The binder covered a largely hydrophobic surface on methylated-DNA--[protein]-cysteine S-methyltransferase from Methanocella sp. CWC-04, formed mainly by two helices and a neighbouring loop, with polar and charged residues around the rim. All structures and outcomes described here are computed predictions, and none was checked by experiment.

Target sequence: MVLELEGDVIKKLSFQSEKPNIRRTSSEVVKDLEEYFDTGKIDMSKYRTDLSGLTEFEKRVLKATSDIPPGKTMAYSEVAKAAGNPGAARAVGNVLAKNPFPVIIPCHRVVAKNSIGGFTGDINVKIALLKLEGAIKQ

Starting minibinder, 69 residues: HGIGAALFELLQSLIKNNPNDREENYELLKIFRRAFRRFFARFGLEDSSEAKRLEKLFEKAEADILADQ

A model of the two together, with the target as the first chain:
Amino acid sequence: MVLELEGDVIKKLSFQSEKPNIRRTSSEVVKDLEEYFDTGKIDMSKYRTDLSGLTEFEKRVLKATSDIPPGKTMAYSEVAKAAGNPGAARAVGNVLAKNPFPVIIPCHRVVAKNSIGGFTGDINVKIALLKLEGAIKQ
Amino acid sequence: HGIGAALFELLQSLIKNNPNDREENYELLKIFRRAFRRFFARFGLEDSSEAKRLEKLFEKAEADILADQ
């Protein structure tokens, strides 16, 4: 099994069919991630992700989340509204907790109205990512 | 698991796309490891359990690439 990048789409595949493009694209993703962790300014949403197997609501949540630029945040309720389900803020949190492509789909930019909100893993990493991007004060 | 573990899984998947380019795979691993080290150190997280777990994952991945002659 080989993970394949096709254009800007990051996906998992069971076989490999276009070999030279895959290696060049892999290097681009890693270099952009390096630049992101250095500056917080690379917009990783230029990479599309394979969301097959998710419900339509889950896809809408992750797509709305992908539209949040570096240095900006949205509330869970704002993401729920953008996903077509106003009032579904708790369901948004559950979708983001299962985000298969963190940083690329920037779930760390979704916050509660008066707090950082939840995070899968170490909340201090979420805070660090937001500080790196200039979304919150250092 | 956290962001570092998820991105490490992505890196491993990218490396598996290049099974016959061990030198490139080693370089990609080094770039990623260095980026995470700088990030964790910058924000005072170098001694966090996530940073320590990631270092173990990088050590094993480097050893596996070098042993896979």
């Amino acid at each position: 099994m080989v993970l394949e990048l096709e254009g800007d789409v990051i996906k998992k595949l069971s076989f490999q069919s276009e070999k030279p493009n895959i290696r060049r694209t892999s290097s681009e993703v890693v270099k952009d991630l390096e630049e992101y962790f250095d500056t917080g300014k690379i917009d990783m949403s230029k990479y599309r992700t394979d969301l097959s197997g998710l419900t339509e609501f889950e896809k809408r949540v992750l797509k709305a989340t992908s539209d949040i630029p570096p240095g900006k945040t949205m509330a869970y309720s704002e993401v729920a509204k953008a996903a077509g389900n106003p009032g579904a803020a708790r369901a948004v949190g559950n979708v983001l907790a299962k985000n298969p492509f963190p940083v690329i789909i920037p779930c760390h930019r979704v916050v509660a109205k008066n707090s950082i909100g939840g995070f899968t893993g170490d909340i201090n990493v979420k805070i660090a990512l937001l500080k790196l991007e200039g979304a919150i004060k250092q | 698991h956290g962001i570092g573990a998820a991105l490490f899984e992505l890196l491993q998947s990218l490396i598996k796309n290049n099974p016959n380019d061990r030198e490139e795979n080693y370089e990609l691993l080094k770039i990623f490891r260095r980026a995470f080290r700088r990030f964790f150190a910058r924000f005072g997280l170098e001694d966090s359990s996530e940073a320590k777990r990631l270092e173990k994952l990088f050590e094993k991945a480097e050893a596996d690439i070098l042993a896979d002659q």

Residues belong to the binder unless marked as the target's. At the start, the binder's first helix lay against target Val29, Phe37, Pro102 and Val103. Its second helix ran along target Val30, Leu33 and Glu34 and reached target Ala128 and Leu132, while its third stayed mostly clear.

Trial 1 combined p.Ile3Met, p.Ser13Ala, p.Phe32Arg and p.Arg42Phe. Ile3 had touched target Pro102, Phe119 and Val125, Ser13 target Leu3, and Phe32 target Leu33, while Arg42 hydrogen-bonded to the backbone of target Asp38. The set was predicted to destabilize the complex severely, and the starting design was retained. No reliable placement emerged. Burying a charge at position 32 and removing the Arg42 hydrogen bond were both plausible causes.

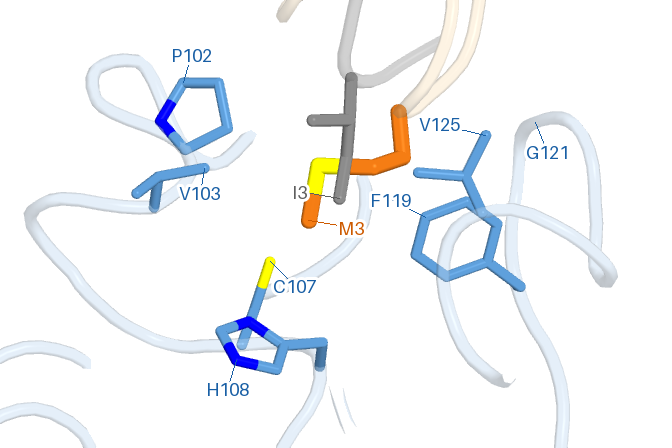
The p.Ile3Met edit, with the old side chain gray, the new one orange, and target residues including Pro102, Phe119 and Val125 blue. Dashes in these pictures mark polar contacts in a single prediction; the discussion ignores those that don't recur across predictions.

Trial 2 altered the first helix with p.Leu7Phe, p.Leu10Gln, p.Leu14Val and p.Asn17Asp. Leu7 had rested on target Phe37 and Val103, and Leu14 on target Leu3, Ser26 and Val29. Leu10 had grazed target Leu3, Leu33 and Ile104, and Asn17 had bonded to the target Leu3 backbone. These edits were predicted to destabilize the complex greatly. Phe7 moved to target Leu33 and Ile104, Gln10 met target Phe101, Val14 kept only target Ser26, and Asp17 disengaged. Poorer hydrophobic fit and salt bridges lost elsewhere probably contributed.

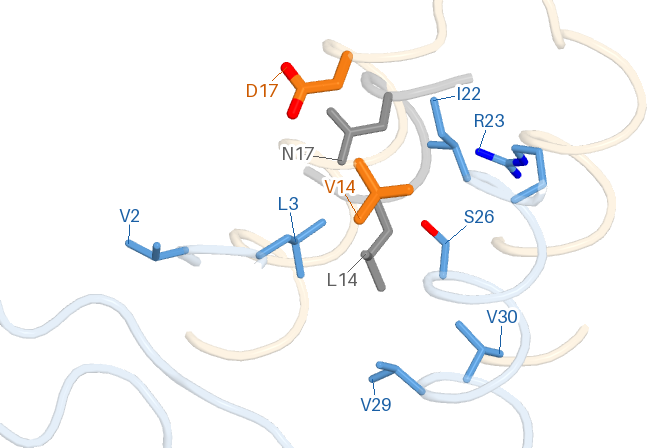
Edits p.Asn17Asp and p.Leu14Val with target Leu3, Ile22, Ser26 and Val29.

Trial 3 introduced p.Gly4Met, p.Leu10Met, p.Glu27Arg and p.Phe32Leu. Gly4 and Glu27 had lacked lasting contacts, Leu10 had only skimmed the surface, and Phe32 had leaned on target Leu33. The combination was predicted to stabilize the complex, and all four edits were carried forward. Met4 reached target Phe37 and Val125, Met10 settled against target Phe101 and Ile104, Leu32 met target Val30, and Arg27 stayed free. The flexible methionines may have filled unused hydrophobic space, although neither was tested alone.

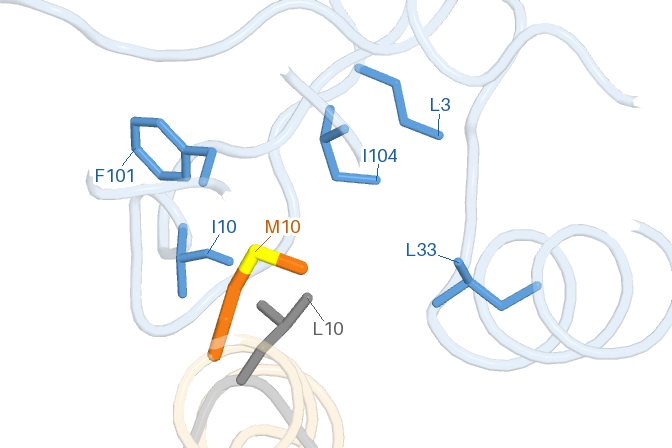
Edit p.Leu10Met among target Leu33, Phe101 and Ile104.

Trial 4 made p.His1Pro, p.Asn17Glu, p.Leu28Ser and p.Ser49Ala. In the best design so far, Asn17 touched target Gly7, and Leu28 covered target Ser26, Ser27 and Val30; His1 and Ser49 had no stable partners. Predicted stability was essentially unchanged, so the edits were dropped. Ser28 retained target Val30, Pro1 and Glu17 made glancing contacts, and Ala49 made none. A large hydrophobic side chain seemed dispensable at position 28.

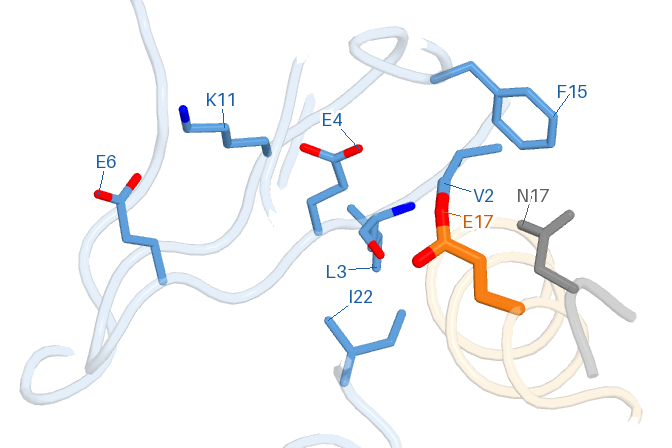
Edit p.Asn17Glu near target Glu4 and Phe15.

Trial 5 brought together p.Glu24Asn, p.Arg34Asn, p.Arg42Phe and p.Leu45Thr. Glu24 had brushed target Ser27, Arg34 had formed a salt bridge with target Glu34, Arg42 had bonded to the target Asp38 backbone, and Leu45 had covered target Asn124 and Val125. A large destabilization was predicted, and the binder could not be positioned with confidence. Losing both arginines along with the leucine's packing was a possible explanation.

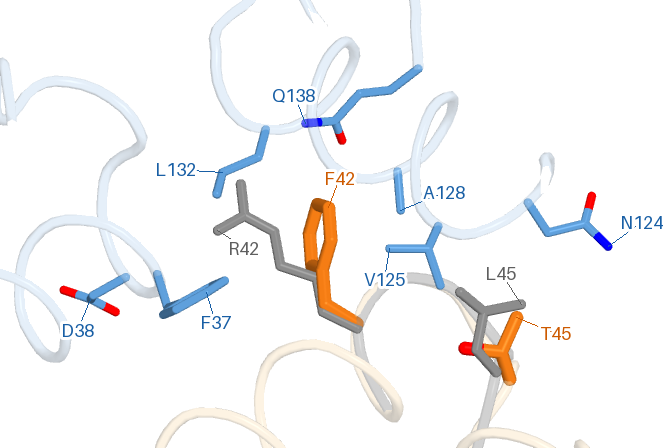
Edits p.Arg42Phe and p.Leu45Thr, overlaid on the earlier design's pose, with target Asp38, Asn124 and Val125.

Trial 6 tested p.Leu28Phe, p.Ile31Val, p.Phe39Trp and p.Phe43Tyr. Leu28 and Ile31 had shared target Val30, Phe39 had sat among target Phe37, Ala128, Leu129 and Leu132, and Phe43 against target Ala128, Lys131, Leu132 and Gln138. The complex was predicted to be about as stable as before, and nothing was adopted. Phe28 and Trp39 preserved their predecessors' contacts, Val31 lost target Val30, and Tyr43 hydrogen-bonded to the target Leu132 backbone. This patch apparently had room for larger aromatic side chains.

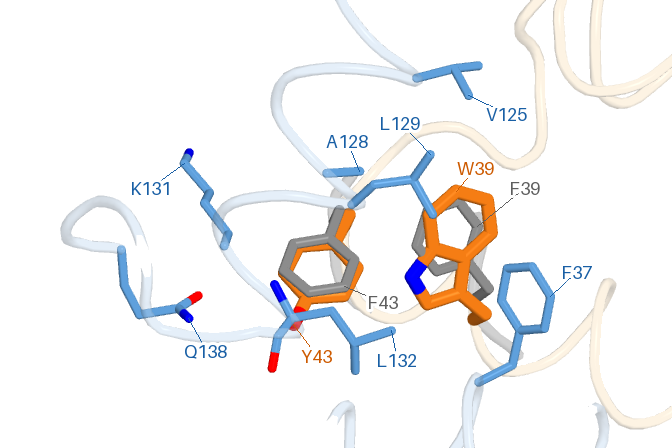
Edits p.Phe39Trp and p.Phe43Tyr with target Phe37, Ala128 and Leu132.

Trial 7 comprised p.Asn17His, p.Asn18Leu, p.Leu28Ser and p.Phe43Val. Asn17 had touched target Gly7, Asn18 had been unengaged, Leu28 had covered target Ser26, Ser27 and Val30, and Phe43 had spanned target Ala128 to Gln138. Together they were predicted to destabilize the complex sharply. His17 grazed target Ile22 and Leu18 met target Ser26, but Val43 reached only target Ala128. Since Ser28 had been tolerated earlier, losing the ring at position 43 was a leading suspect.

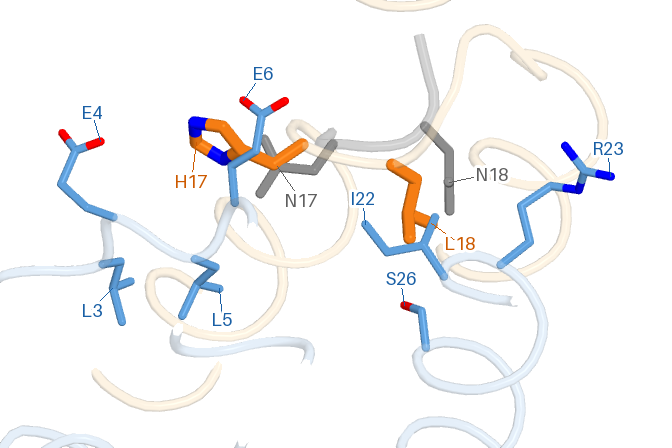
Edits p.Asn17His and p.Asn18Leu beside target Ile22, Arg23 and Ser26.

Trial 8 applied p.Leu14Ile, p.Asn17Gln, p.Phe39Tyr and p.Leu45Val. Leu14 had contacted target Leu13, Ser26 and Val29, Asn17 target Gly7, Phe39 the pocket around target Leu129, and Leu45 target Asn124 and Val125. The prediction was a strongly destabilized complex. Ile14 kept only target Ser26, and Gln17 and Val45 lost contact. Tyr39 stayed in the pocket, bonding to the backbone of target Val125 and Leu129, which apparently did not compensate for the lost packing.

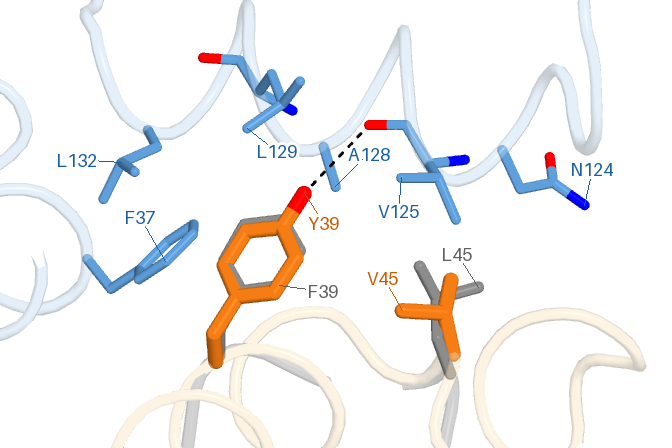
Edits p.Phe39Tyr and p.Leu45Val with target Asn124, Val125 and Leu129.

Trial 9 joined p.Ile3Thr, p.Leu14Phe, p.Phe39Pro and p.Glu50Pro. Ile3 had lain on target Phe119, Leu14 on target Leu13, Ser26 and Val29, and Phe39 in its pocket, while Glu50 skimmed target Asp122 and Val125. This set was predicted to destabilize the complex severely. No dependable pose was found. Proline lacks the backbone hydrogen that helices rely on, so the second and third helices may have been disrupted.

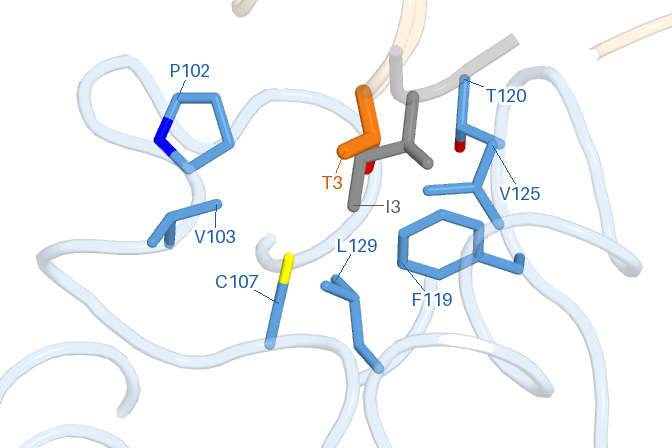
Edit p.Ile3Thr near target Pro102, Phe119 and Val125.

Trial 10 consisted of p.Leu11Val, p.Asn18Gln, p.Asn20Gly and p.Leu28Asp. Leu11 had touched target Leu33, and Leu28 target Ser26, Ser27 and Val30; neither asparagine had a consistent partner. The edits were predicted to stabilize the complex, and all entered the best design so far. Asp28 kept the leucine's contacts while adding a salt bridge to target Arg24 and a hydrogen bond to target Ser26. Gln18 hydrogen-bonded to target Arg24 and Thr25, Gly20 brushed target Arg24, and Val11 shifted to target Val30. Better pairing with this polar rim likely helped, though the edits were not separated.

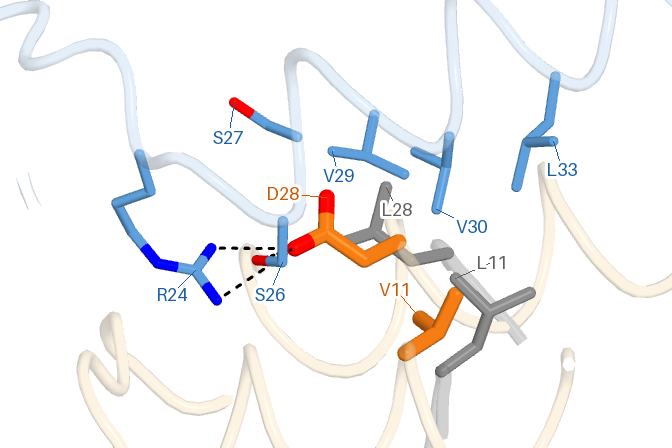
Edits p.Leu28Asp and p.Leu11Val with target Arg24, Ser26 and Val30.

Trial 11 examined p.Leu7Tyr, p.Leu14Phe, p.Leu32Met and p.Phe43Tyr. Leu7 had nestled among target Leu33, Phe37 and Val103, and Leu14 against target Thr25, Ser26 and Val29. Leu32 had grazed target Val30 and Leu33, and Phe43 had covered target Ala128, Lys131 and Leu132. A large loss of stability was predicted. All the new side chains made contacts, but Ile3, Val11 and Gln18 each lost an interaction. Rings at positions 7 and 14 may have unseated the first helix.

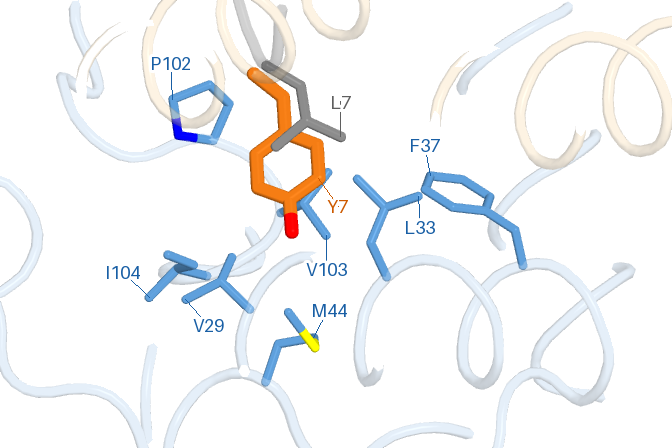
Edit p.Leu7Tyr among target Leu33, Phe37, Pro102 and Val103.

Trial 12 made p.Gly2Gln, p.Val11Phe, p.Asp21Tyr and p.Phe39Gly. Gly2 had brushed target Gly121, Val11 had met target Val30, Asp21 had paired with target Lys19, and Phe39 had filled its pocket. These edits were predicted to destabilize the complex greatly, leaving no trustworthy pose. Glycine probably emptied the pocket, although crowding at position 11 or the missing salt bridge could also have mattered.

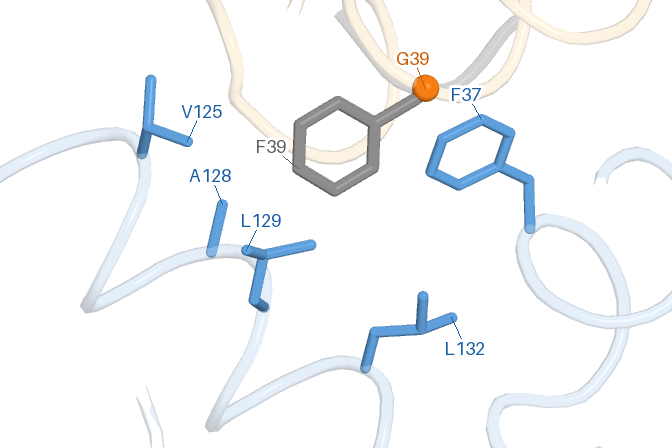
Edit p.Phe39Gly with target Phe37, Val125, Leu129 and Leu132.

Trial 13 combined p.Ile3Val, p.Ala6Leu, p.Ile15Leu and p.Phe43Tyr. Ile3 had touched target Leu129, Ala6 target Pro102, and Phe43 target Ala128, Lys131 and Leu132, while Ile15 skimmed target Arg24 and Ser26. The set was predicted neither to stabilize nor to destabilize the complex appreciably, and was not kept. Val3 and Leu6 met target Pro102, Leu15 met target Ser26, and Tyr43 again bonded to the target Leu132 backbone. Reduced packing by Val11 and Leu14 may have offset the gains.

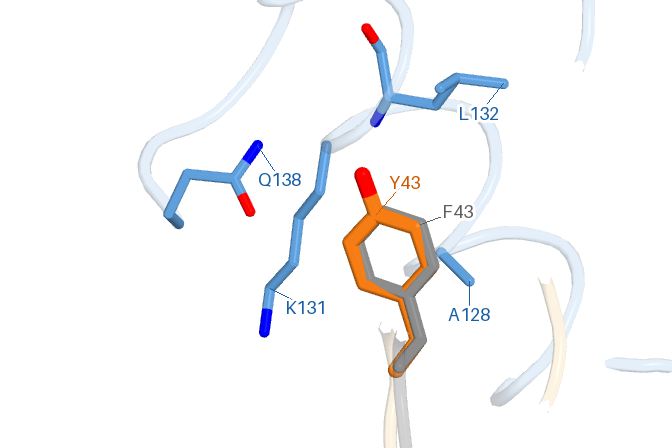
Edit p.Phe43Tyr beside target Ala128, Lys131 and Leu132.

Trial 14 introduced p.Leu7Ile, p.Asp28Glu, p.Phe39Tyr and p.Phe43Gln. Leu7 had contacted target Leu33, Phe37 and Val103, Asp28 had paired with target Arg24, and both phenylalanines had rested on target Ala128 and Leu132. The edits were predicted to destabilize the complex. Ile7 lost target Leu33 and Phe37, Glu28 lost the salt bridge, Tyr39 kept only target Phe37 and Ala128, and Gln43 scarcely made contact. Thinner packing probably outweighed a new salt bridge between Arg42 and target Asp38.

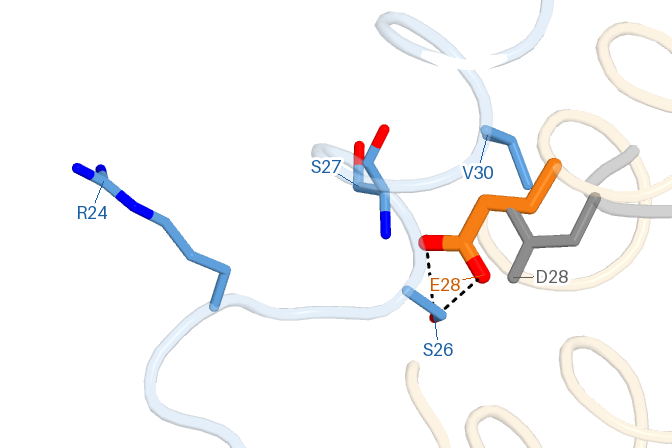
Edit p.Asp28Glu with target Arg24, Ser26, Ser27 and Val30.

Trial 15 tested p.Leu7Tyr, p.Asn17Tyr, p.Phe39Ile and p.Leu45Tyr. Leu7 and Phe39 had flanked target Phe37, Leu45 had covered target Asn124 and Val125, and Asn17 had been free. The complex was predicted to be heavily destabilized. The binder shifted, leaving Tyr7 on target Pro102, Ile39 on target Phe37 alone and Tyr45 on target Asn124 and Ala128. Met4 and Met10 also lost packing, suggesting that the reshaped face no longer fitted.

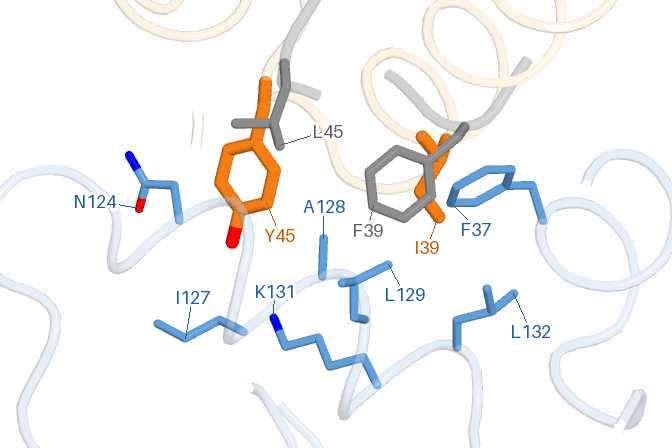
Edits p.Phe39Ile and p.Leu45Tyr with target Phe37, Asn124 and Ala128.

Trial 16 applied p.Ile15Glu, p.Gly20Asn, p.Ile31Leu and p.Ala35Gly. Ile15 and Gly20 had grazed target Arg24, Ile31 had leaned on target Val30 and Glu34, and Ala35 on target Glu34. This combination was predicted to destabilize the complex. The replacements made faint contacts at most, and hydrogen bonds from Gln18 to target Thr25 and from Asp28 to target Ser26 disappeared. Looser packing and a flexible glycine in the second helix may have been responsible.

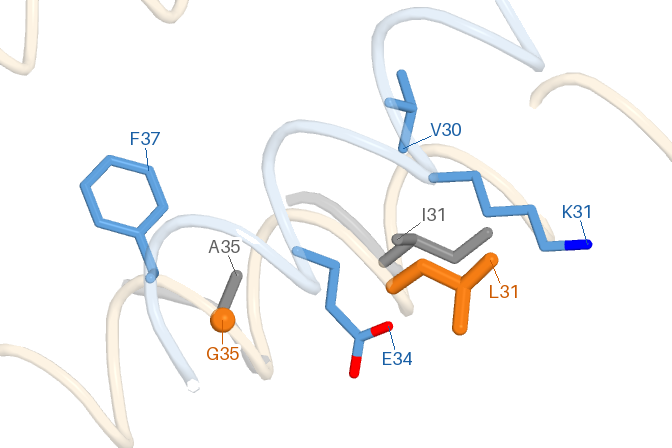
Edits p.Ile31Leu and p.Ala35Gly near target Val30, Glu34 and Phe37.

The best design overall came from trial 10 and carried p.Gly4Met, p.Leu10Met, p.Leu11Val, p.Asn18Gln, p.Asn20Gly, p.Glu27Arg, p.Leu28Asp and p.Phe32Leu. It was predicted to form a more stable complex than the starting design, with a confidently modelled interface.

Final sequence: HGIMAALFEMVQSLIKNQPGDREENYRDLKILRRAFRRFFARFGLEDSSEAKRLEKLFEKAEADILADQ

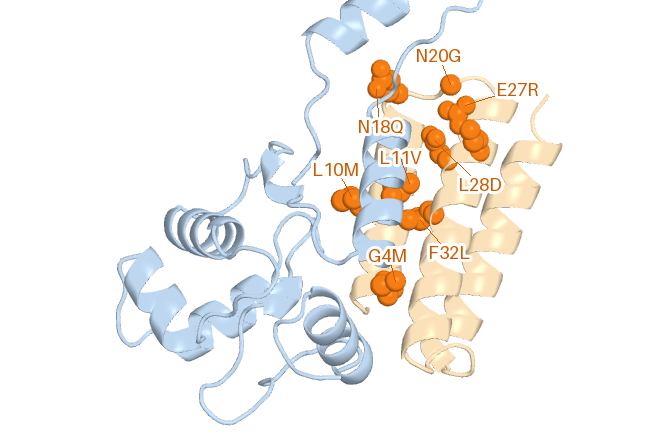
The whole final complex, with the target pale blue, the binder pale orange and side chains that differ from the start as orange spheres.

Against this target, the predictions favored a hydrophobic centre with a matched polar rim. On the first helix, that meant methionines at positions 4 and 10, reaching target Phe37, Val125, Phe101 and Ile104, and leucines at 7 and 14. On the second, it meant aromatic rings at 39 and 43 against target Ala128 and Leu132, with Ile31, Ala35 and the loop residue Leu45 extending the packing; Trp39 and Tyr43 appeared tolerated. At the rim, the favored design placed Gln18 and Asp28 against target Arg24, Thr25 and Ser26, and kept Arg34 and Arg42 facing target Glu34 and Asp38.

The predictions disfavored sets that replaced Leu7, Leu14, Arg42 or Leu45, removed the ring at 39 or 43, or put proline or glycine into the second helix. Because edits always came in groups, each preference remained an inference.